# Nanobody variants against Shewanella pyrimidine/purine nucleoside phosphorylase

Target sequence: MELIEQVAVAKKANIYFEGKVASRSVFFSDGSKQTLGVVLPGEYEFSTSQGEIMHVTSGSFEVLLPNSSTWQAFSEGSQFELAANVSFKIRNNAIAEYCCRYL

Starting nanobody (VHH): QVQLQESGGGLVQPGSSLRLSCAASGFTFDNFNMHWVRQAPGKGPEWVSSISSDGTIINYATSVKGRFSISRDNPSKTLYLQMNSLRPEDSAVYYCARGFGFLFYETPFLLKYRGQGTQVTVSS

Modelled complex:
């Protein structure tokens, strides 16, 4: 089991779409942040305010990246990068999880 | 600066319809998902509906599904909410909001990326 160690954890979760997407923010001593998310089956669009690296930590997602016309599959252990101020779509047929690092 | 201006609210009877509009400026409207959030007096904000940047992914809160319809017109930078079969419990100030990461309906987020709101009052 991979662990993130020595972080402050926000007690209140980030809840989206009545709980279909939920994430937990963690903060490192250097001021950086990551979010750990759980996504119920569905289709979603999200926007970025800064660069992000999305790590798939459980299950899989199909992702429609900015400027792409085709969905790409990302399974557990893979990642994809997003620029600031873009939108992207994700979909999953079963519960999936991610860890997002903010650049 | 992101600017959002809601309009179209009013006082109506139960069972009536209203159409809300939201004029957007100060950002590339076509690049962001958009949301409707409502807040009744003394209550926290409640997410109502979301629409993707190109309009192809739409989500509704369970309390409004089947009665409300969200849409957008990207050329005019306008978001809409068609509200049918209105009920007294739909009475609230309605805000449009721009998407920001994974945070759609936290109170600080609502204050940063929403307009002043439009009042909908449903009463006999």
């Amino acid at each position: 089991m991979e662990l993130i160690e020595q972080v402050a954890v926000a007690k209140k979760a980030n809840i989206y779409f009545e709980g279909k997407v939920a994430s937990r923010s963690v903060f490192f001593s250097d001021g950086s942040k990551q979010t750990l998310g759980v996504v119920l089956p569905g289709e979603y669009e999200f926007s970025t305010s800064q660069g992000e690296i999305m790590h798939v930590t459980s299950g899989s997602f199909e992702v429609l990246l900015p400027n792409s016309s085709t969905w790409q599959a990302f399974s557990e252990g893979s990642q994809f990068e997003l620029a600031a101020n873009v939108s992207f779509k994700i979909r999953n047929n079963a519960i999936a999880e991610y860890c997002c690092r903010y650049l | 600066q992101v600017q959002l201006q809601e309009s179209g609210g009013g006082l109506v009877q139960p069972g009536s319809s209203l159409r809300l509009s939201c004029a957007a400026s100060g950002f590339t409207f076509d690049n962001f998902n958009m949301h409707w959030v409502r807040q009744a007096p003394g209550k926290g904000p409640e997410w109502v509906s979301s629409i993707s940047s190109d309009g192809t992914i739409i989500n509704y809160a369970t309390s409004v599904k089947g009665r409300f319809s969200i849409s957008r017109d990207n050329p005019s930078k306008t978001l809409y909410l068609q509200m049918n079969s209105l009920r007294p419990e739909d009475s609230a100030v309605y805000y449009c909001a721009r998407g920001f990461g994974f945070l759609f309906y936290e109170t600080p987020f609502l204050l940063k990326y929403r307009g002043q709101g439009t009042q909908v009052t449903v009463s006999s």

The site on the phosphorylase lies mostly on β-strands. It includes the target's E43 to S49 stretch, aromatic residues such as Y16, F17 and F46, and the lysines K20 and K89. Numbering is sequential along each chain, not by an antibody scheme.

All structures and binding effects described here are computed predictions rather than measurements. Each variant makes one swap in the binder and is compared with the baseline, the best design up to that point.

## S52->Y

In silico, the S52->Y variant's affinity declines sharply relative to the baseline. In CDR2, S52 rests against target E45, while the tyrosine variant has no reliable modelled pose. The ring probably needs more room than this position offers.

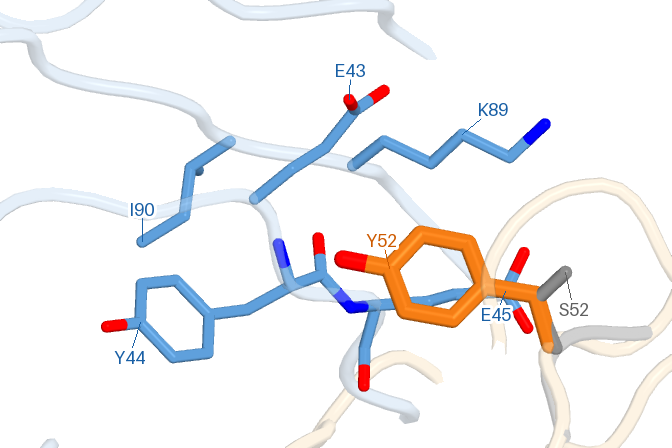
S52->Y laid onto the earlier pose, with the old side chain gray, the new one orange and target residues, including E43, Y44 and E45, blue. Each close-up shows one of several predicted models, with close polar atoms joined by dashes; some don't hold up in repeat predictions, and the text doesn't count them.

## F102->G

Against the baseline, F102->G likely loses heavily on binding. In CDR3, F102 lies against target Y16, F46 and Y98, and its backbone hydrogen-bonds to Y16. The glycine variant cannot be placed with confidence, plausibly because it loses that aromatic packing and loosens the loop.

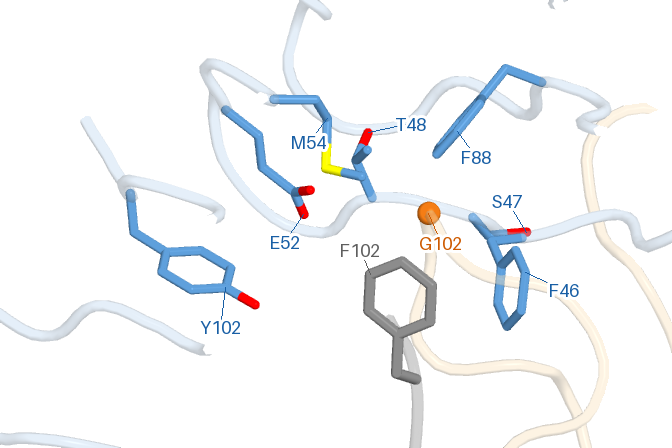
F102->G overlaid on the earlier pose, near target F46, M54, F88 and Y102.

## G101->D

G101->D is predicted to produce tighter binding. G101 in CDR3 only grazes target F46 and S47, whereas aspartate hydrogen-bonds to target S49. That polar anchor may explain the gain, and the swap joins the baseline.

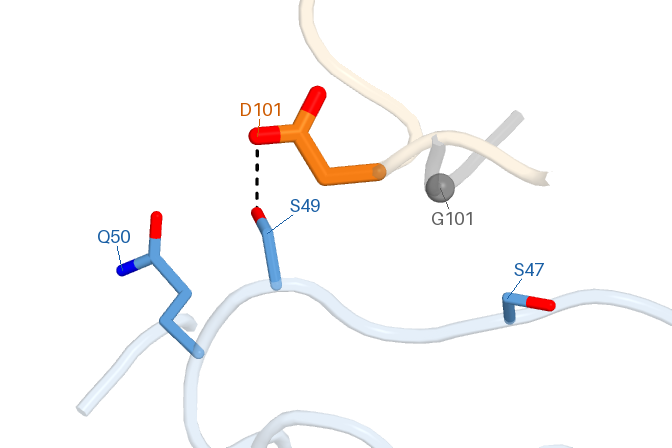
G101->D with target S47, S49 and Q50.

## F102->G alongside D101

In silico, affinity declines when F102->G is made in the new baseline. The ring now sits against target F46 and F88, and glycine leaves only faint contact with target S47, T48 and E52. Binder N59 gains a hydrogen bond to the backbone of target E43, which apparently does not make up for the lost packing.

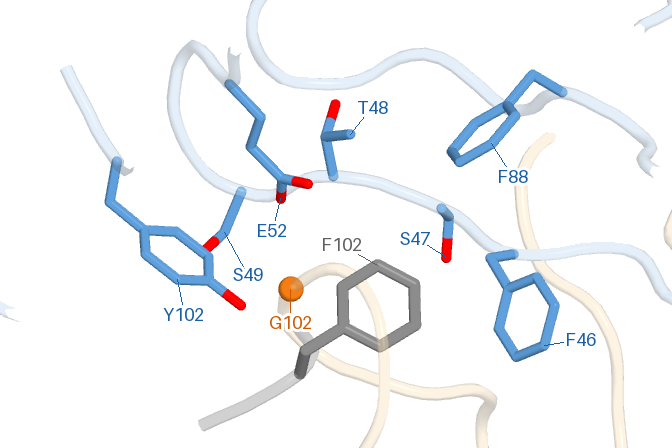
F102->G with target F46, S47, T48, E52 and F88.

## I57->D

Against the baseline, I57->D likely loses by a wide margin. I57 in CDR2 nestles against target E43, Y44 and K89, and no dependable pose emerges with aspartate. The swap removes a nonpolar surface and would put a negative charge near target E43, either of which could be costly.

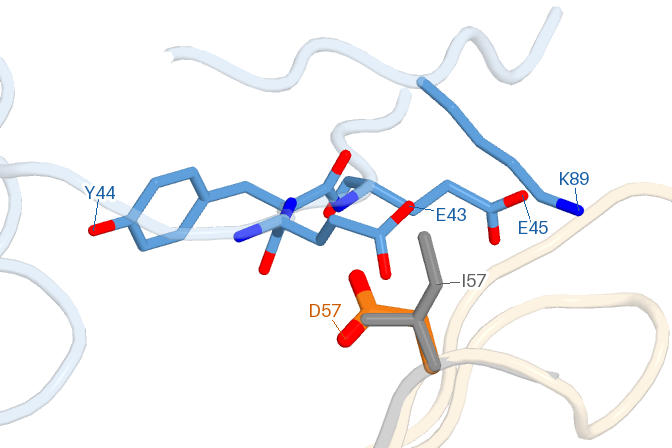
I57->D laid onto the earlier pose, with target E43, Y44, E45 and K89.

## S53->N

What S53->N produces is much weaker predicted binding. S53 in CDR2 hydrogen-bonds to target E45 through both backbone and side chain. The asparagine variant's placement is uncertain, but its longer side chain may not fit this close arrangement, despite being polar.

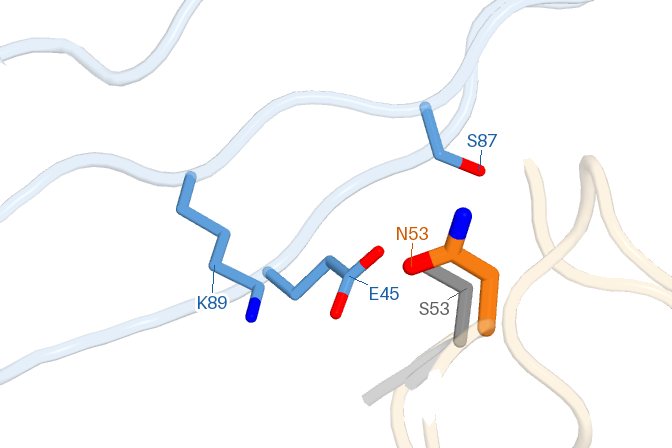
S53->N with target E45, S87 and K89.

## F102->H

In silico, the F102->H variant's affinity is on par with the baseline. Phenylalanine contacts target F46 and F88, while histidine lies against target E52 and Y102 and hydrogen-bonds to that glutamate. One ring's contacts seem to compensate for the other's. The baseline keeps F102.

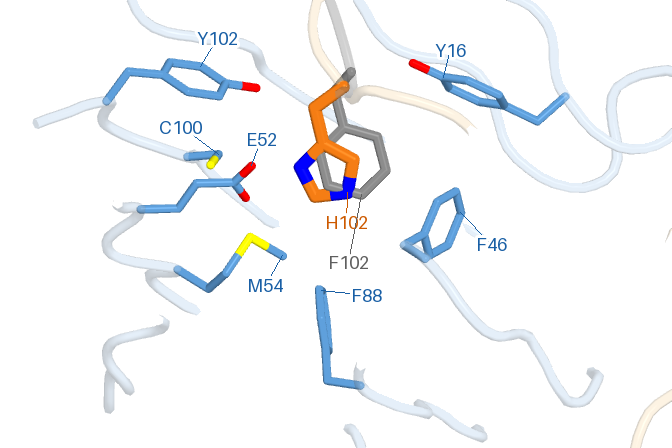
F102->H with target F46, E52, F88 and Y102.

## S53->H

Against the baseline, S53->H likely loses a great deal of binding strength. Serine's hydrogen bonds to target E45 give way to a complex that cannot be modelled confidently. As with asparagine, extra bulk is a plausible cause.

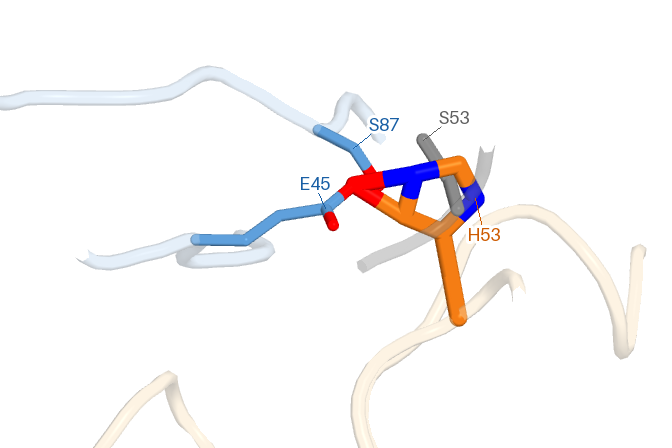
S53->H with target E45 and S87.

## N59->R

N59->R is expected to produce far weaker binding. N59 in CDR2 leans on target F17, and the arginine variant yields no trustworthy pose. A long, positive side chain may be crowded here or repelled by nearby target K20.

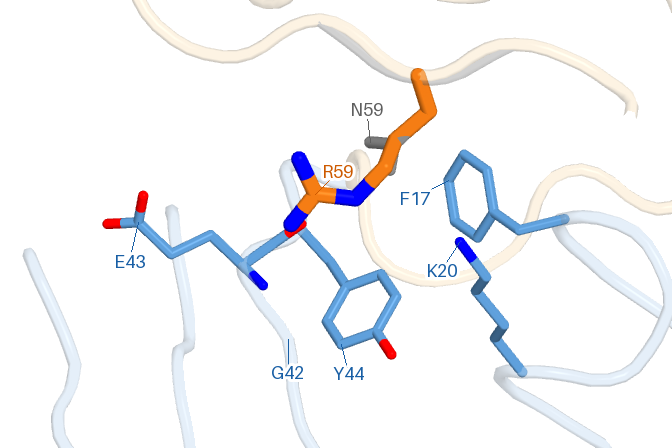
N59->R overlaid on the earlier pose, near target F17, K20 and E43.

## F100->N

In silico, affinity after F100->N stays about level with the baseline. F100 in CDR3 presses against target Y16 and F46, whereas asparagine just brushes target S47. The contacts do not explain why losing the ring costs so little. F100 stays.

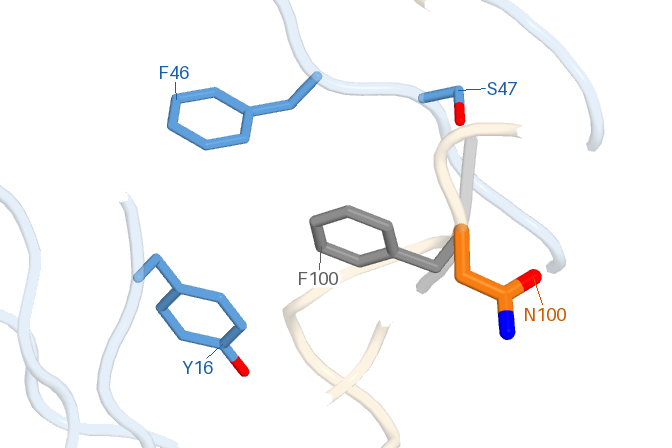
F100->N with target Y16, F46 and S47.

## T56->W

Against the baseline, T56->W likely loses badly on binding. T56 in CDR2 hydrogen-bonds to target K89, and the tryptophan variant has no clear binding mode. An indole cannot replace the hydroxyl as an acceptor for lysine, and its size may also disturb the fit.

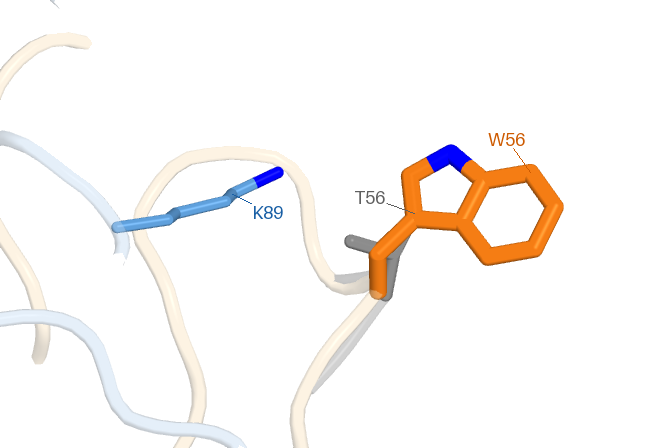
T56->W laid onto the earlier pose, with target K89.

## S53->G

What S53->G produces is weaker modelled binding. Glycine keeps the backbone hydrogen bond to target E45 but loses the side-chain one. Elsewhere, binder N59 gains a hydrogen bond to the target's E43 backbone, and binder F102 meets target Y102. Together with the asparagine and histidine results, this suggests that serine contributes both small size and a well-placed hydroxyl.

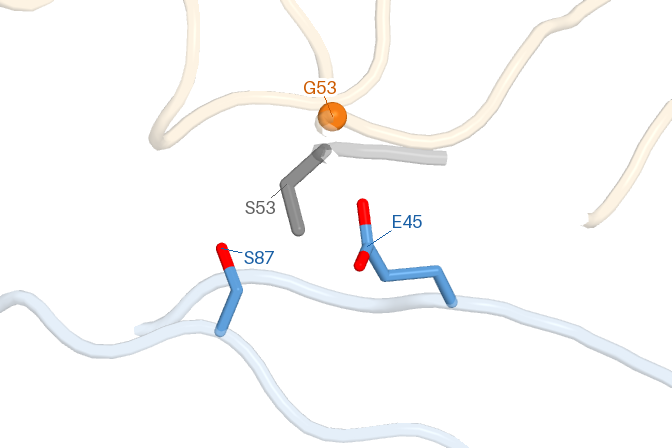
S53->G with target E45 and S87.

## F104->E

In silico, the F104->E variant's affinity improves over the baseline. In that baseline, F104 of CDR3 hardly reaches target N14, while E104 makes a backbone hydrogen bond to target Y16. Because the bond uses the main chain, the benefit may come from how the loop settles rather than from the charge itself. E104 is carried forward with D101.

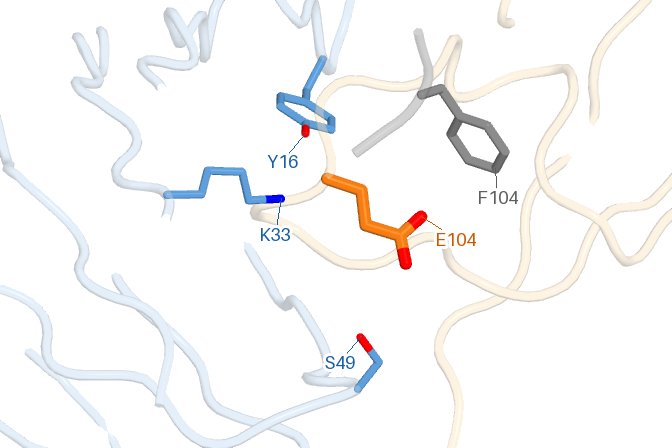
F104->E with the old binder laid onto the new pose, showing target Y16, K33 and S49.

## N59->D

Against the baseline, N59->D likely wins on binding. N59 here touches target F17 and hydrogen-bonds to the backbone of target E43. Aspartate trades these contacts for a salt bridge with target K20. Charge pairing at nearly unchanged size is a reasonable explanation, and it also fits the arginine result. D59 joins the baseline.

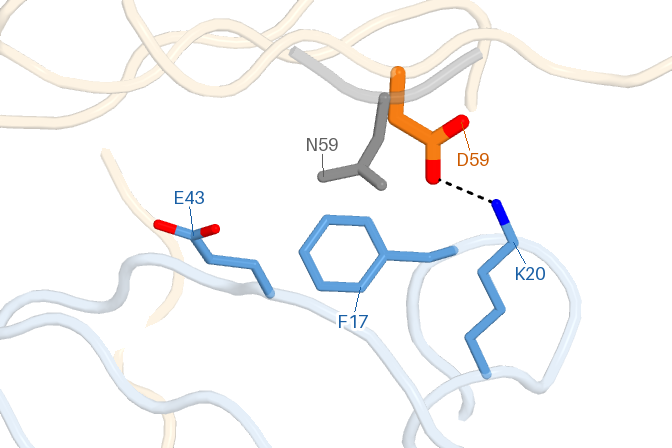
N59->D with target F17, K20 and E43.

## D101->H

D101->H is predicted to produce much weaker binding. D101 now hydrogen-bonds to both the backbone and side chain of target S49, while histidine only skims target Y16, S47 and S49. Those bonds appear to matter more than relieving the like-charge approach between the aspartate and target E52.

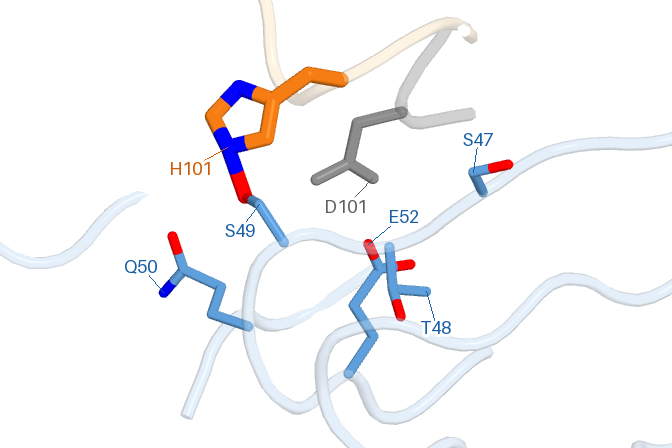
D101->H with target S47, S49 and E52.

## D101->M

In silico, the D101->M variant's affinity falls far below the baseline. Its pose is unreliable, so no new contacts can be assigned. Methionine is a poor hydrogen-bond partner and presumably cannot reproduce aspartate's hold on target S49.

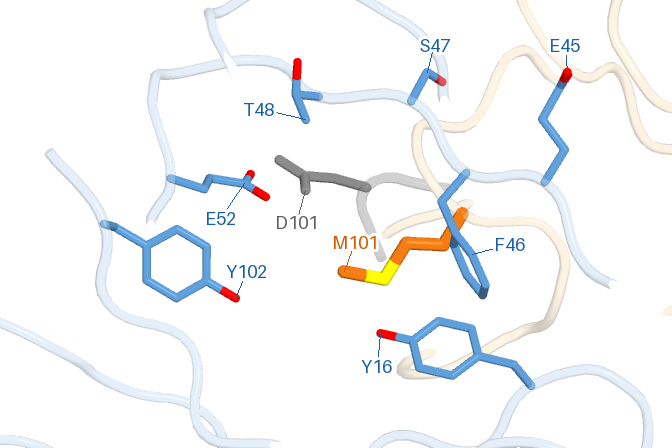
D101->M overlaid on the earlier pose, near target Y16, F46, S47 and E52.

## S52->N

Against the baseline, S52->N likely loses heavily on binding. Serine still sits against target E45, and the asparagine variant finds no convincing pose. Since tyrosine fares similarly, the space probably tolerates little extra volume.

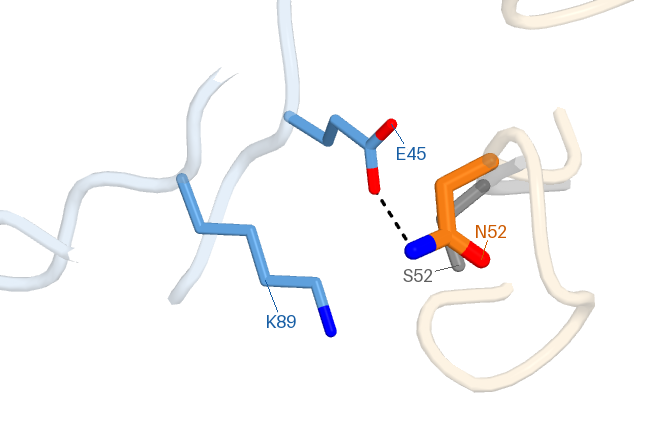
S52->N with target E45 and K89.

## N59->D, G101->D and F104->E together

The best design overall carries these three swaps. Its predicted binding is far better than that of the start, and its interface is modelled with confidence.

Final sequence: QVQLQESGGGLVQPGSSLRLSCAASGFTFDNFNMHWVRQAPGKGPEWVSSISSDGTIIDYATSVKGRFSISRDNPSKTLYLQMNSLRPEDSAVYYCARGFDFLEYETPFLLKYRGQGTQVTVSS

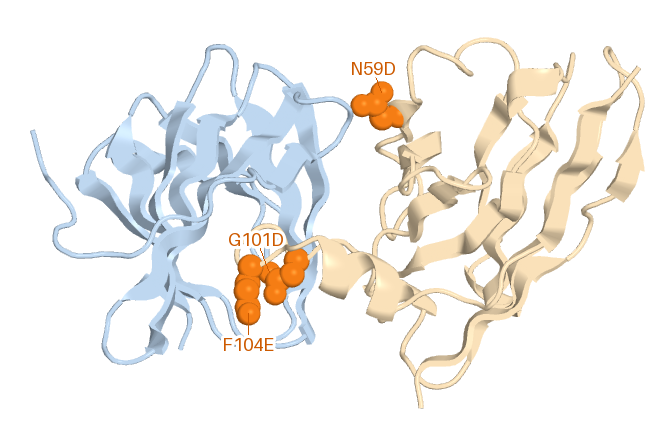
The whole final complex, with the target pale blue, the binder pale orange and the side chains that differ from the start as orange spheres.

## What this target wants from a binder

In CDR2, the predictions favor a compact fit around target E45 and K89. That means serine at binder positions 52 and 53, a hydroxyl at 56 for target K89, and a nonpolar side chain at 57 against target E43, Y44 and K89. At 59 they favor aspartate, paired with target K20.

In CDR3, they favor aspartate at 101 to hydrogen-bond with target S49. Position 102 is best served by a ring, with phenylalanine and histidine about equal where compared; in the final model, F102 meets target F46, M54 and Y98. Glutamate is preferred to phenylalanine at 104, and 100 tolerates asparagine. Binder N33, W47 and D54 also contact the target, but no variant tests them.

The predictions argue against larger side chains at binder positions 52, 53 and 56, aspartate at 57, arginine at 59, histidine or methionine at 101, and glycine at 53, 101 or 102. They reward negative charge only at particular positions, most clearly where the target offers a lysine or a hydrogen-bond donor.